Reshaping a minibinder for an Enterobacteriaceae cupin protein

The site on this cupin domain-containing protein from Enterobacteriaceae poses a mixed chemical problem. Exposed backbone groups, nonpolar side chains and charged residues lie close together, so a binder must cover the greasy surface while compensating polar groups for the water it displaces.

Target sequence: APGARTVFDAQQTMLVEPVFPWDEQLRFDMFAVTLAPGAQSDSTPHERGVTEHVVVIEGELELQTDGVWRRLGPGEGLKFAGDRPHAYRNATSLPVRFHSLIHYPSP

Starting minibinder, 89 residues: GPDYVRLTVSFDKDGRPKREPEPTVVEVEVDDDDGLSEPVDQVIDPDDGSASATYIVKASVADRLRLALINKVTAADGTVSVLTVFTRR

A model of the two together, with the target as the first chain:
Amino acid sequence: APGARTVFDAQQTMLVEPVFPWDEQLRFDMFAVTLAPGAQSDSTPHERGVTEHVVVIEGELELQTDGVWRRLGPGEGLKFAGDRPHAYRNATSLPVRFHSLIHYPSP
Amino acid sequence: GPDYVRLTVSFDKDGRPKREPEPTVVEVEVDDDDGLSEPVDQVIDPDDGSASATYIVKASVADRLRLALINKVTAADGTVSVLTVFTRR
Repeated sequence: APGARTVFDAQQTMLVEPVFPWDEQLRFDMFAVTLAPGAQSDSTPHERGVTEHVVVIEGELELQTDGVWRRLGPGEGLKFAGDRPHAYRNATSLPVRFHSLIHYPSP
Repeated sequence: GPDYVRLTVSFDKDGRPKREPEPTVVEVEVDDDDGLSEPVDQVIDPDDGSASATYIVKASVADRLRLALINKVTAADGTVSVLTVFTRR
């Protein structure tokens, strides 16, 4: 099956590309994300029980979970509940790149 | 030509995803691409922050899509848009 189809902001503020196609057996998505300087992305909470892992590849990312912003640099990561509000922010003057793995529990 | 459907994705003021009622078949012909690169309509409520985007896609594509992400994206200049990511099953 072909990989993910991504709908991009026309300004390319947030670029999301699949690292792997959706895995039906292991039930995860894995995306490479690029967030433009000065941009913020507010995520819609996922289905109940979804977990996310984020690992920063390049640059500096601020990640808000439970109302608290945390700063992550290259090689640093965070596991968090994806079924709650969360946000990504790039407060720097350079792009940030991170990987996001989104795991969906069995129905 | 193949059938097309309207696919609306949205989130409410609390950031929760909402799916519109069943996709509606439309008679409008569009390009042969997937129809997912840019919505035909996008609404962002400036007062409460709710948002939606509407796409016209081939029915065969829509049947195989998974909605993976809906994000409200704010650029450095304050411009707000909706990012929608689909994956295929």

Nothing here is measured: the structures and all effects on binding are computed predictions. At the start, binder strand 5 pairs with the target's backbone from Gln40 to Thr44, and strand 6 pairs with target Arg5 and Val7. Each candidate carries several replacements in the binder and is compared with its parent, the best design so far, called the incumbent.

1. The replacements are Pro17Ala, Asp34Thr and Leu69Met. In the loops, Pro17 grazes target Thr44 and Pro45, and Asp34 forms a salt bridge with target Arg5. Leu69, on strand 5, rests against target Val16 and Phe31. The variant is predicted to gain affinity and becomes the incumbent, with all three replacements. Ala17 settles against target Thr44, Thr34 gives up the salt bridge, and Met69 keeps leucine's partners. Flexible methionine may fit this nonpolar patch better, though its contribution is not isolated.

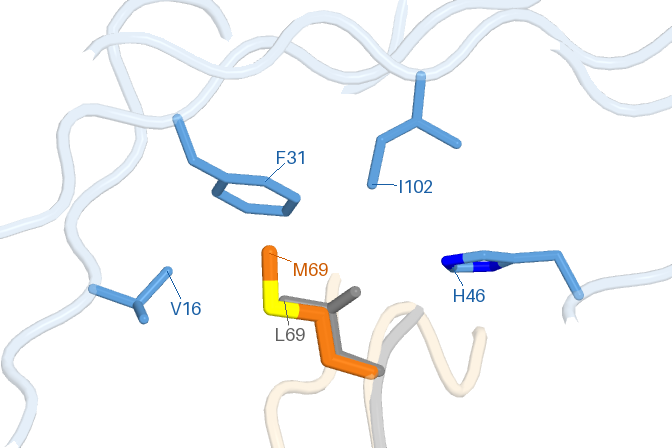
Leu69Met near target Val16 and Phe31, with the old side chain gray, the new one orange and the target's residues blue. The close-ups each come from a single predicted structure, whose polar contacts are dashed; only those that persist from model to model count as bonds in the text.

2. This candidate carries Pro39Val, Arg66Asn, Ala68His and Leu83Ile. On strand 5, Arg66 lies against target Trp22 and Tyr104, hydrogen-bonds to that tyrosine and forms a salt bridge with target Asp29, while Ala68 touches target Phe31. Loop residue Pro39 meets target Phe8, and Leu83 on strand 6 meets target Met14. If these are introduced, the predicted verdict is impairment. His68 gains hydrogen bonds to target Asp29, Tyr104 and His46, but Asn66 has no lasting partner and binder Met69 leaves target Val16. Short, neutral asparagine probably cannot supply arginine's reach and charge.

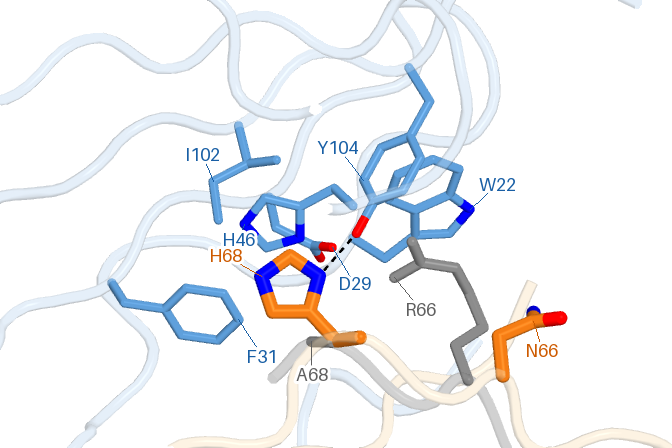
Ala68His and Arg66Asn near target Trp22, Asp29, Phe31 and Tyr104.

3. Gln42Arg accompanies Asn71Met, Lys72Arg and Ala75Leu. On strand 5, Asn71 hydrogen-bonds to target Ser41 and Ser43, Lys72 pairs backbones with target Asp42, and Ala75 skims target Thr13, Gly38 and Ala39. Gln42, on strand 3, brushes target Phe8 and Asp9. Judged against the incumbent, the modelled hold is far looser. No reliable bound arrangement emerges. Losing the amide that bonds to the serines is a plausible cause.

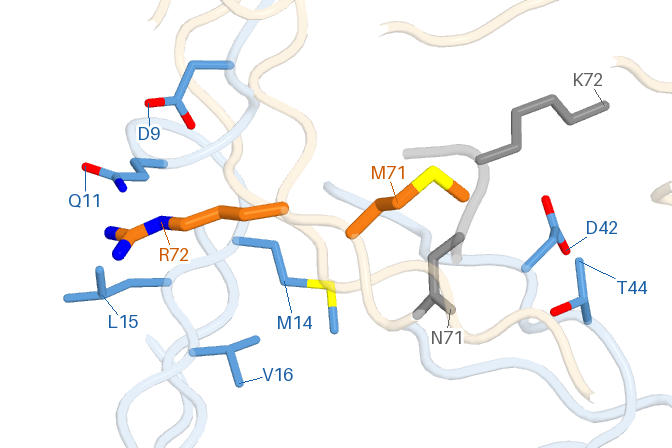
Asn71Met and Lys72Arg, overlaid on the incumbent's pose, with target Met14, Val16, Asp42 and Thr44.

4. Next come Glu38Asp, Ile70Ala and Val80Ala. Ile70, on strand 5, meets target Thr44 through packing and backbone hydrogen bonds. Glu38 in a loop and Val80 on strand 6 have no persistent partners. Binding-wise, the variant is predicted to be essentially unchanged, and the incumbent stays. Ala70 loses the packing but keeps the hydrogen bonds, suggesting that the backbone matters most here. Asp38 forms a salt bridge with target Arg5, which binder Leu36 also touches, without evident net benefit.

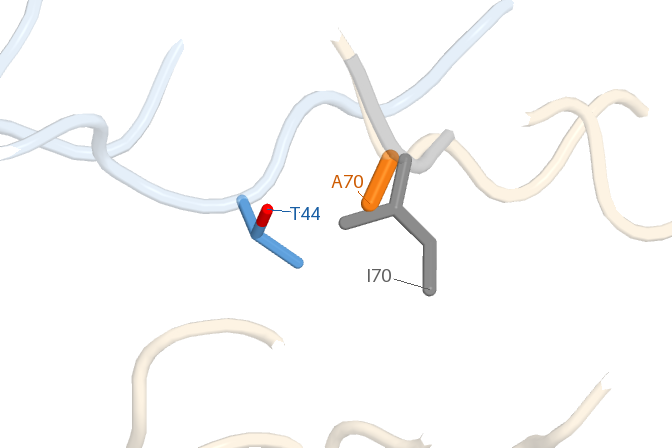
Ile70Ala beside target Thr44.

5. Asn71Phe and Lys72Leu alter the residues facing target Ser41, Asp42 and Ser43, while Val85Ile alters a strand 6 residue seated on target Val16 and Phe31. Within the binding region, these replacements are predicted to disfavor binding strongly. The binder cannot be placed with confidence. Phenylalanine cannot reproduce the amide's hydrogen bonds, and the larger isoleucine may add crowding.

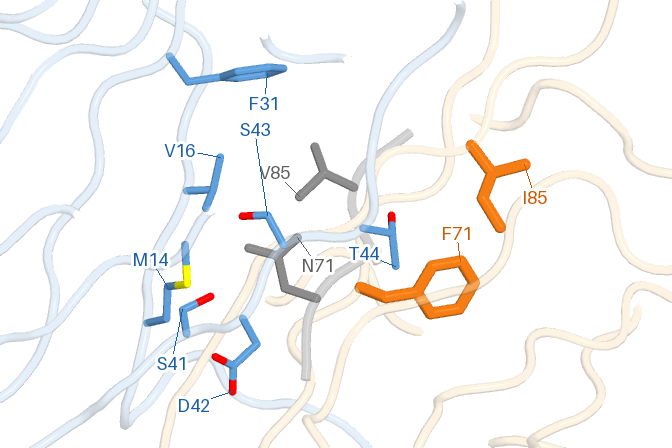
Asn71Phe and Val85Ile, overlaid on the incumbent's pose, with target Val16, Phe31, Ser41 and Ser43.

6. The set is Gln42Leu, Pro46Gly, Leu67Lys and Ala76Val. Ala76, in the loop joining strands 5 and 6, sits against target Gly38. Gln42 brushes target Phe8 and Asp9, Leu67 on strand 5 grazes target Tyr104, and loop residue Pro46 has no regular partner. The expected effect on affinity is highly detrimental. No dependable complex forms in the model. Alanine against glycine allows a close approach that branched valine may obstruct, although the other replacements could disturb the binder's fold.

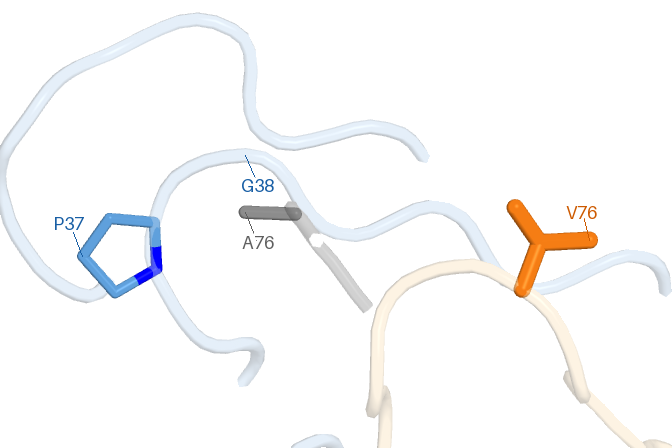
Ala76Val, overlaid on the incumbent's pose, with target Pro37 and Gly38.

7. Gly15Arg joins Arg66Met, Lys72Pro and Ala76Tyr. Loop residue Gly15 skims target Thr44 and Pro45, Arg66 engages target Asp29 and the nearby aromatic rings, Lys72 pairs with target Asp42, and Ala76 meets target Gly38. The variant is expected to lose much of its affinity. Its placement is unresolved, and several causes are plausible: proline lacks the backbone NH used in strand pairing, methionine has no charge, and tyrosine is far bulkier than alanine.

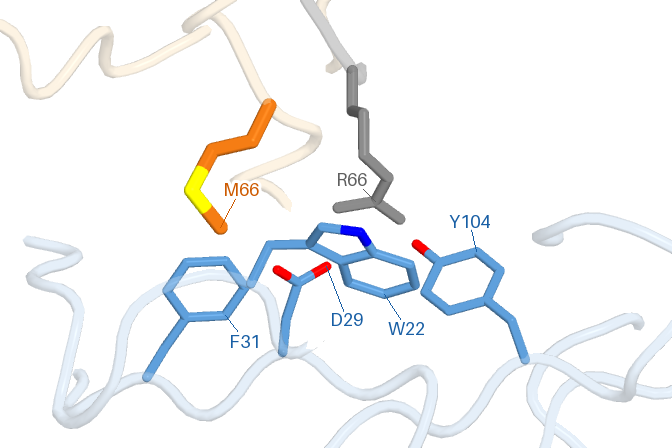
Arg66Met, overlaid on the incumbent's pose, with target Trp22, Asp29, Phe31 and Tyr104.

8. This candidate combines Glu38Asp, Asp41Thr, Ile70Val and Ala75Ser. Glu38 and strand 3 residue Asp41 lack stable partners, Ile70 holds target Thr44, and Ala75 skims target Thr13, Gly38 and Ala39. With these introduced, the computed verdict is no appreciable change, so none is kept. Val70 preserves isoleucine's contacts, Ser75 remains peripheral, and Asp38 and Thr41 stay unengaged. These mild replacements appear to leave the strand pairing undisturbed.

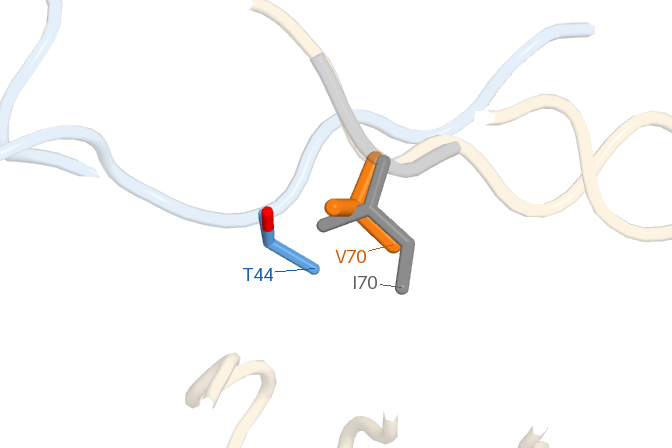
Ile70Val beside target Thr44.

9. The replacements are Asp41Val, Gln42Val, Arg66Tyr and Ser81Tyr. Arg66 carries the salt bridge to target Asp29. Asp41 is unengaged, Gln42 brushes target Phe8 and Asp9, and Ser81 on strand 6 just reaches target Ala10. Against the incumbent, the predicted hold is much looser. No trustworthy binding geometry results. Tyrosine cannot replace the salt bridge, which may explain part of the loss.

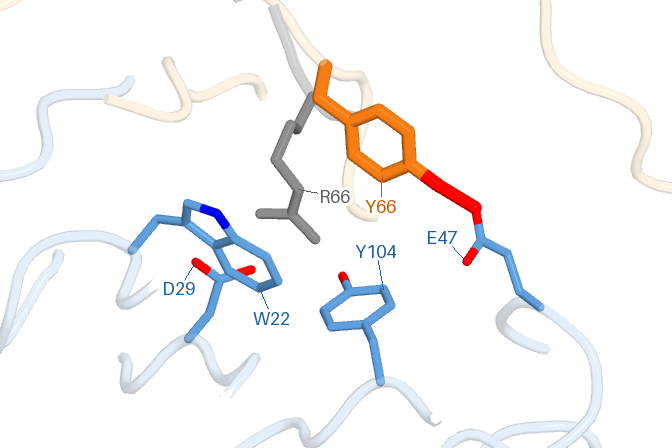
Arg66Tyr with target Trp22, Asp29, Glu47 and Tyr104.

10. Ala68Gln, Asn71Ser and Val85Leu come together. Ala68 touches target Phe31, Asn71 bonds to target Ser41 and Ser43, and Val85 covers target Val16 and Phe31. Binding-wise, the variant is modelled as impaired. Gln68 hydrogen-bonds to target Asp29, Tyr104 and His46. Ser71 bonds to target Ser41 and the Asp42 backbone but loses Ser43, while Leu85 keeps valine's partners. The binder shifts, moving its Met69 from target Val16 and Phe31 to Ser43. As in candidate 2, new polar bonds seem not to repay the contacts lost.

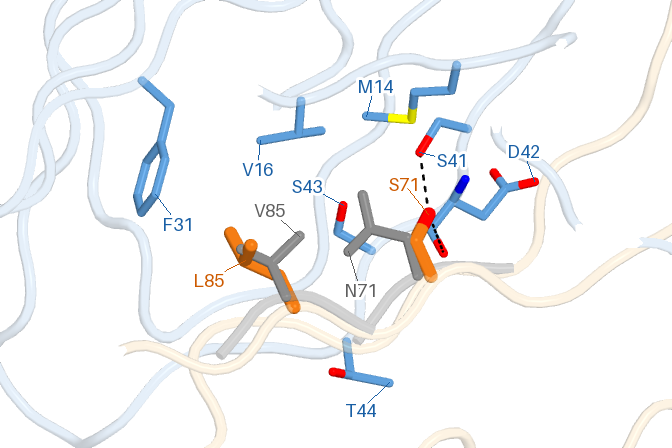
Asn71Ser and Val85Leu with target Val16, Phe31, Ser41 and Ser43.

11. Lys72Ala, Ala76Leu and Leu83Gln alter residues that meet target Asp42, Gly38 and Met14, respectively. Together they are predicted to disfavor binding heavily. The model finds no convincing position for the binder. Glutamine puts a polar amide where leucine covers a nonpolar methionine, and Leu76 may be too large for its loop.

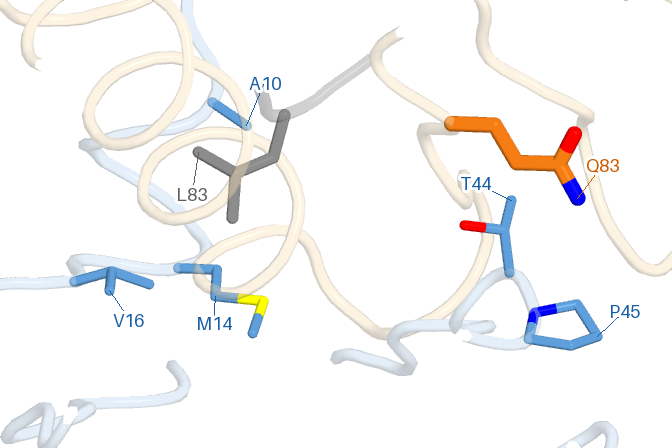
Leu83Gln, overlaid on the incumbent's pose, with target Ala10, Met14 and Val16.

12. The set is Ala17Val, Pro46Thr and Leu67Glu. Ala17 rests on target Thr44, Pro46 is unengaged, and Leu67 grazes target Tyr104. The predicted effect on affinity is detrimental. Val17 keeps its partner and Thr46 finds none, but Glu67 lies near the likewise negative target Glu47. Binder Arg66 loses target Trp22 and the Asp29 salt bridge, and binder Ala68 leaves target Phe31. Charge repulsion probably unsettles this end of strand 5.

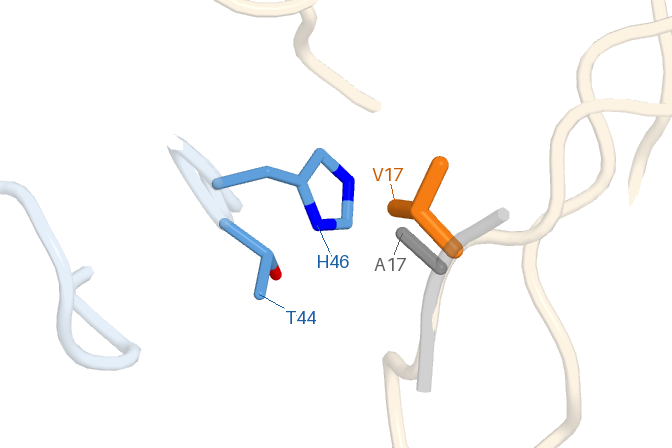
Ala17Val near target Thr44 and His46, with the old binder overlaid on the new pose.

13. This candidate carries Arg66Lys, Lys72Leu, Arg88Pro and Arg89Thr. Arg66 engages target Trp22, Asp29 and Tyr104, and Lys72 pairs with target Asp42. At the binder's C-terminus, Arg88 and Arg89 brush target Trp22, the latter also Glu24. The variant is expected to keep roughly the incumbent's affinity and is not adopted. Lys66 reproduces arginine's contacts and Leu72 retains the backbone pairing, suggesting that a long cation suffices at 66 and that lysine is dispensable at 72. Pro88 meets target Gly3, Thr89 meets target Trp22, and binder Arg16 bonds to the backbone of target His46.

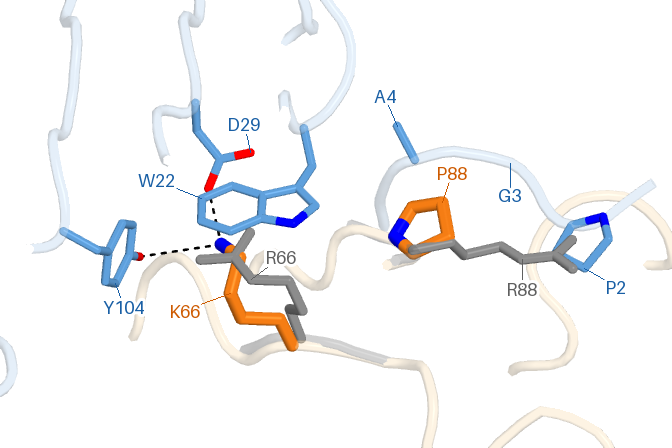
Arg66Lys and Arg88Pro with target Gly3, Trp22, Asp29 and Tyr104.

14. Gly15Leu comes with Ala76His and Val85Leu. Gly15 skims target Thr44 and Pro45, Ala76 meets target Gly38, and Val85 covers target Val16 and Phe31. If these are introduced, the predicted verdict is severe impairment. No credible complex is obtained. Each replacement adds bulk, and the recurring losses with larger residues at 76 make crowding there a reasonable suspicion.

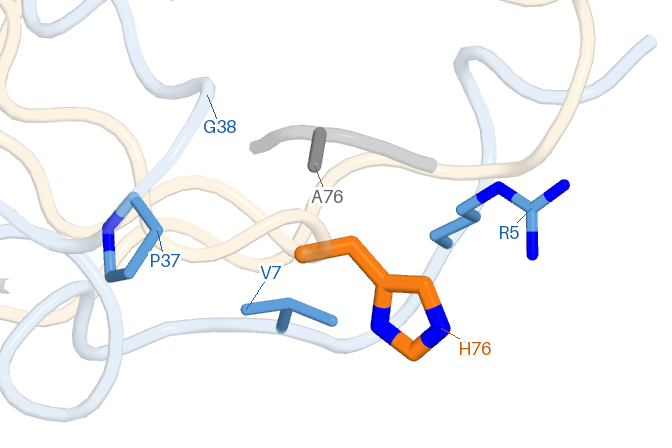
Ala76His, overlaid on the incumbent's pose, with target Pro37 and Gly38.

15. The replacements are Arg19Leu, on strand 2, plus Glu38Asp, Ile70Ala and Val80Ala. Of the old residues, only Ile70 has a consistent partner, target Thr44. Judged against the incumbent, the computed hold is firmer, and all four carry forward. Ala70 keeps its backbone bonds. Binder Arg16 gains target Pro45 and His46, binder Arg88 pairs backbones with target Gly3, and binder Ala17 eases off target Thr44. Only Arg19Leu distinguishes this from candidate 4, so it appears to make the difference in this background. Leu19 has no lasting target contact, implying an indirect effect, perhaps through the neighboring loop.

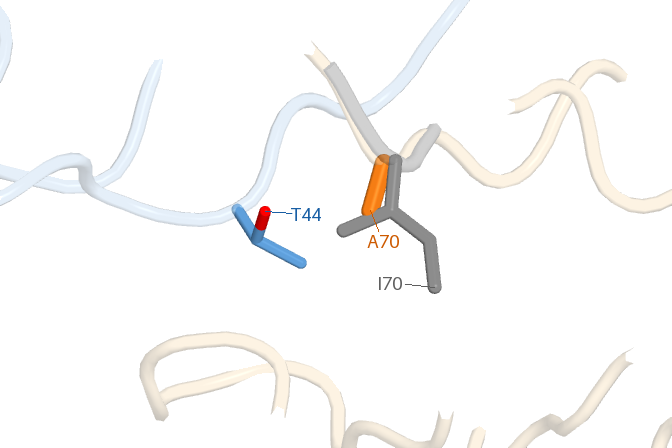
Ile70Ala next to target Thr44.

16. Ala68Pro, Ala70Glu and Thr74Ile fall on strand 5, and Phe86Tyr on strand 6. Ala68 touches target Phe31, while the others pair backbones with target Thr44, Gln40 and Arg5, respectively. Binding-wise, the variant is predicted to be greatly impaired. Glu70 and Ile74 stay paired, and Pro68 contacts target Asp29, Phe31 and His46. Tyr86 loses its backbone bond, however, and the newly gained contacts of binder Arg16 and Arg88 disappear. Proline may distort the strand, though it cannot be blamed alone.

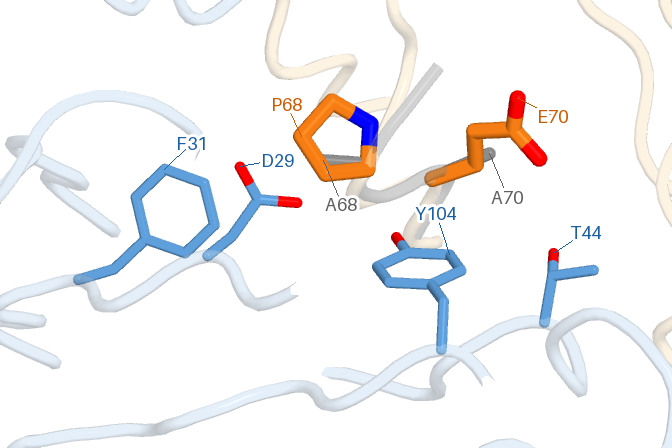
Ala68Pro and Ala70Glu with target Asp29, Phe31, Thr44 and Tyr104.

17. Ala17Pro, a return to the starting residue, joins Glu20Thr, Leu36Ala and Tyr55His. Ala17 grazes target Thr44, and Tyr55 on strand 4 leans on target Val7. Glu20 on strand 2 and loop residue Leu36 are unengaged. These replacements are predicted to favor binding, and the candidate becomes the incumbent. Pro17 rests on target Thr44, Ala36 brushes target Arg5, and Thr20 and His55 lack partners. Binder Asp31 now meets target Arg5, while binder Asp33 touches target Ala1 and pairs backbones with Gly3. In exchange, binder Thr34 leaves target Arg5, and binder Thr84 and Phe86 lose their backbone bonds to target Val7 and Arg5. A rearranged grip on the target's N-terminus may underlie the gain, but no single replacement can be credited.

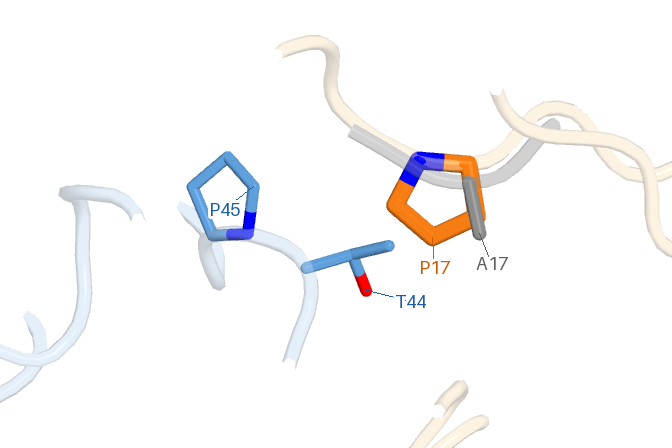
Ala17Pro beside target Thr44 and Pro45.

18. The set is Asp33Ile, Arg66Lys, Ala80Asn and Val82Arg. Loop residue Asp33 holds target Ala1 and Gly3, and Arg66 engages target Trp22, Asp29 and Tyr104. On strand 6, Ala80 and Val82 skim target Gln11 and Asp9, respectively. The modelled effect on affinity is severely detrimental. The binder's position is too uncertain for contacts to explain it. Since candidate 13 tolerates Arg66Lys, suspicion falls on the others, perhaps a loop reshaped by nonpolar Ile33.

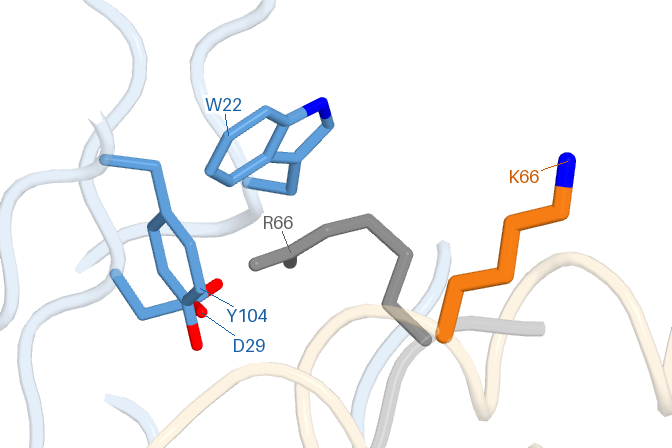
Arg66Lys, overlaid on the incumbent's pose, with target Trp22, Asp29 and Tyr104.

19. Arg16Tyr accompanies Val73Gln, Ala76Thr and Val85Met. Loop residue Arg16 lies against target Pro45 and Glu47, Val73 on strand 5 against target Thr13 and Met14, Ala76 against target Gly38, and Val85 against target Val7, Val16 and Phe31. The variant is predicted to lose a great deal of affinity. No well-defined complex emerges. Added polarity at 73 and added bulk at 76 and 85 could each spoil the fit.

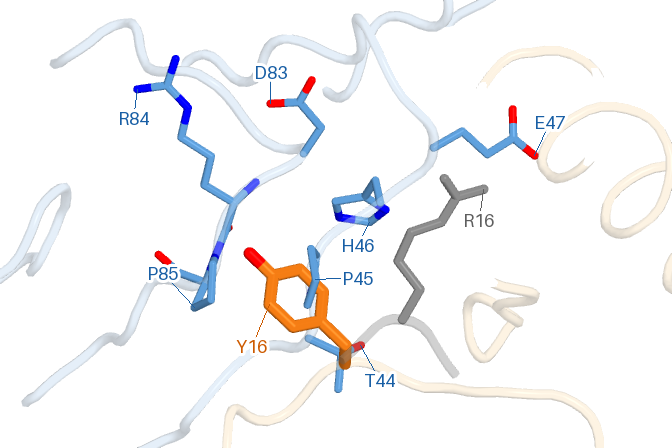
Arg16Tyr, overlaid on the incumbent's pose, with target Thr44, Pro45, His46 and Glu47.

Candidate 17 is the best design overall, predicted to bind far better than the start. It carries Arg19Leu, Glu20Thr, Asp34Thr, Leu36Ala, Glu38Asp, Tyr55His, Leu69Met, Ile70Ala and Val80Ala.

Final sequence: GPDYVRLTVSFDKDGRPKLTPEPTVVEVEVDDDTGASDPVDQVIDPDDGSASATHIVKASVADRLRLAMANKVTAADGTASVLTVFTRR

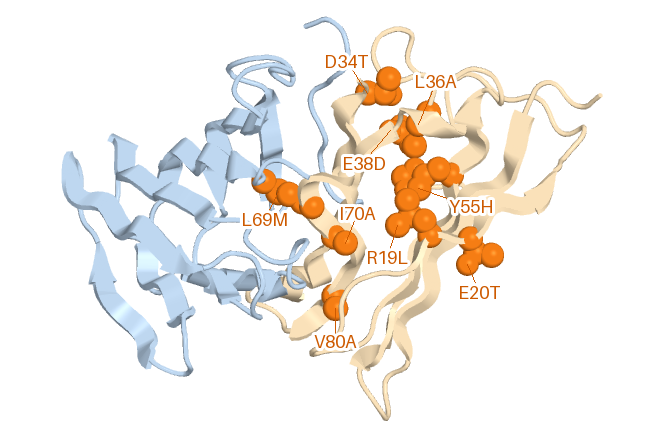
The final complex, with the target pale blue, the binder pale orange and the side chains that differ from the start as orange spheres.

The predictions favor a binder whose backbone at positions 70, 72 and 74 pairs with target Thr44, Asp42 and Gln40, with some freedom of side chain at 70 and 72. Along that strand they favor a long cation at 66 for target Asp29, Trp22 and Tyr104, alanine at 68 against target Phe31, and asparagine at 71 for target Ser41 and Ser43. Nonpolar binder residues Met69, Val73, Leu83 and Val85 cover the patch around target Met14, Val16 and Phe31, and small Ala76 fits against target Gly38. At the rim, acidic binder residues Asp31 and Asp38 complement target Arg5.

The predictions disfavor designs that remove the charge at binder position 66, replace Asn71, enlarge 68, 76 or 85, make 73 or 83 polar, put proline in strand 5, or set an acid at 67 beside target Glu47. Because those replacements always arrive in groups, each warning is an inference from the company it keeps. The predicted gains come from conserving the chemistry of the central contacts while adjusting the residues around them.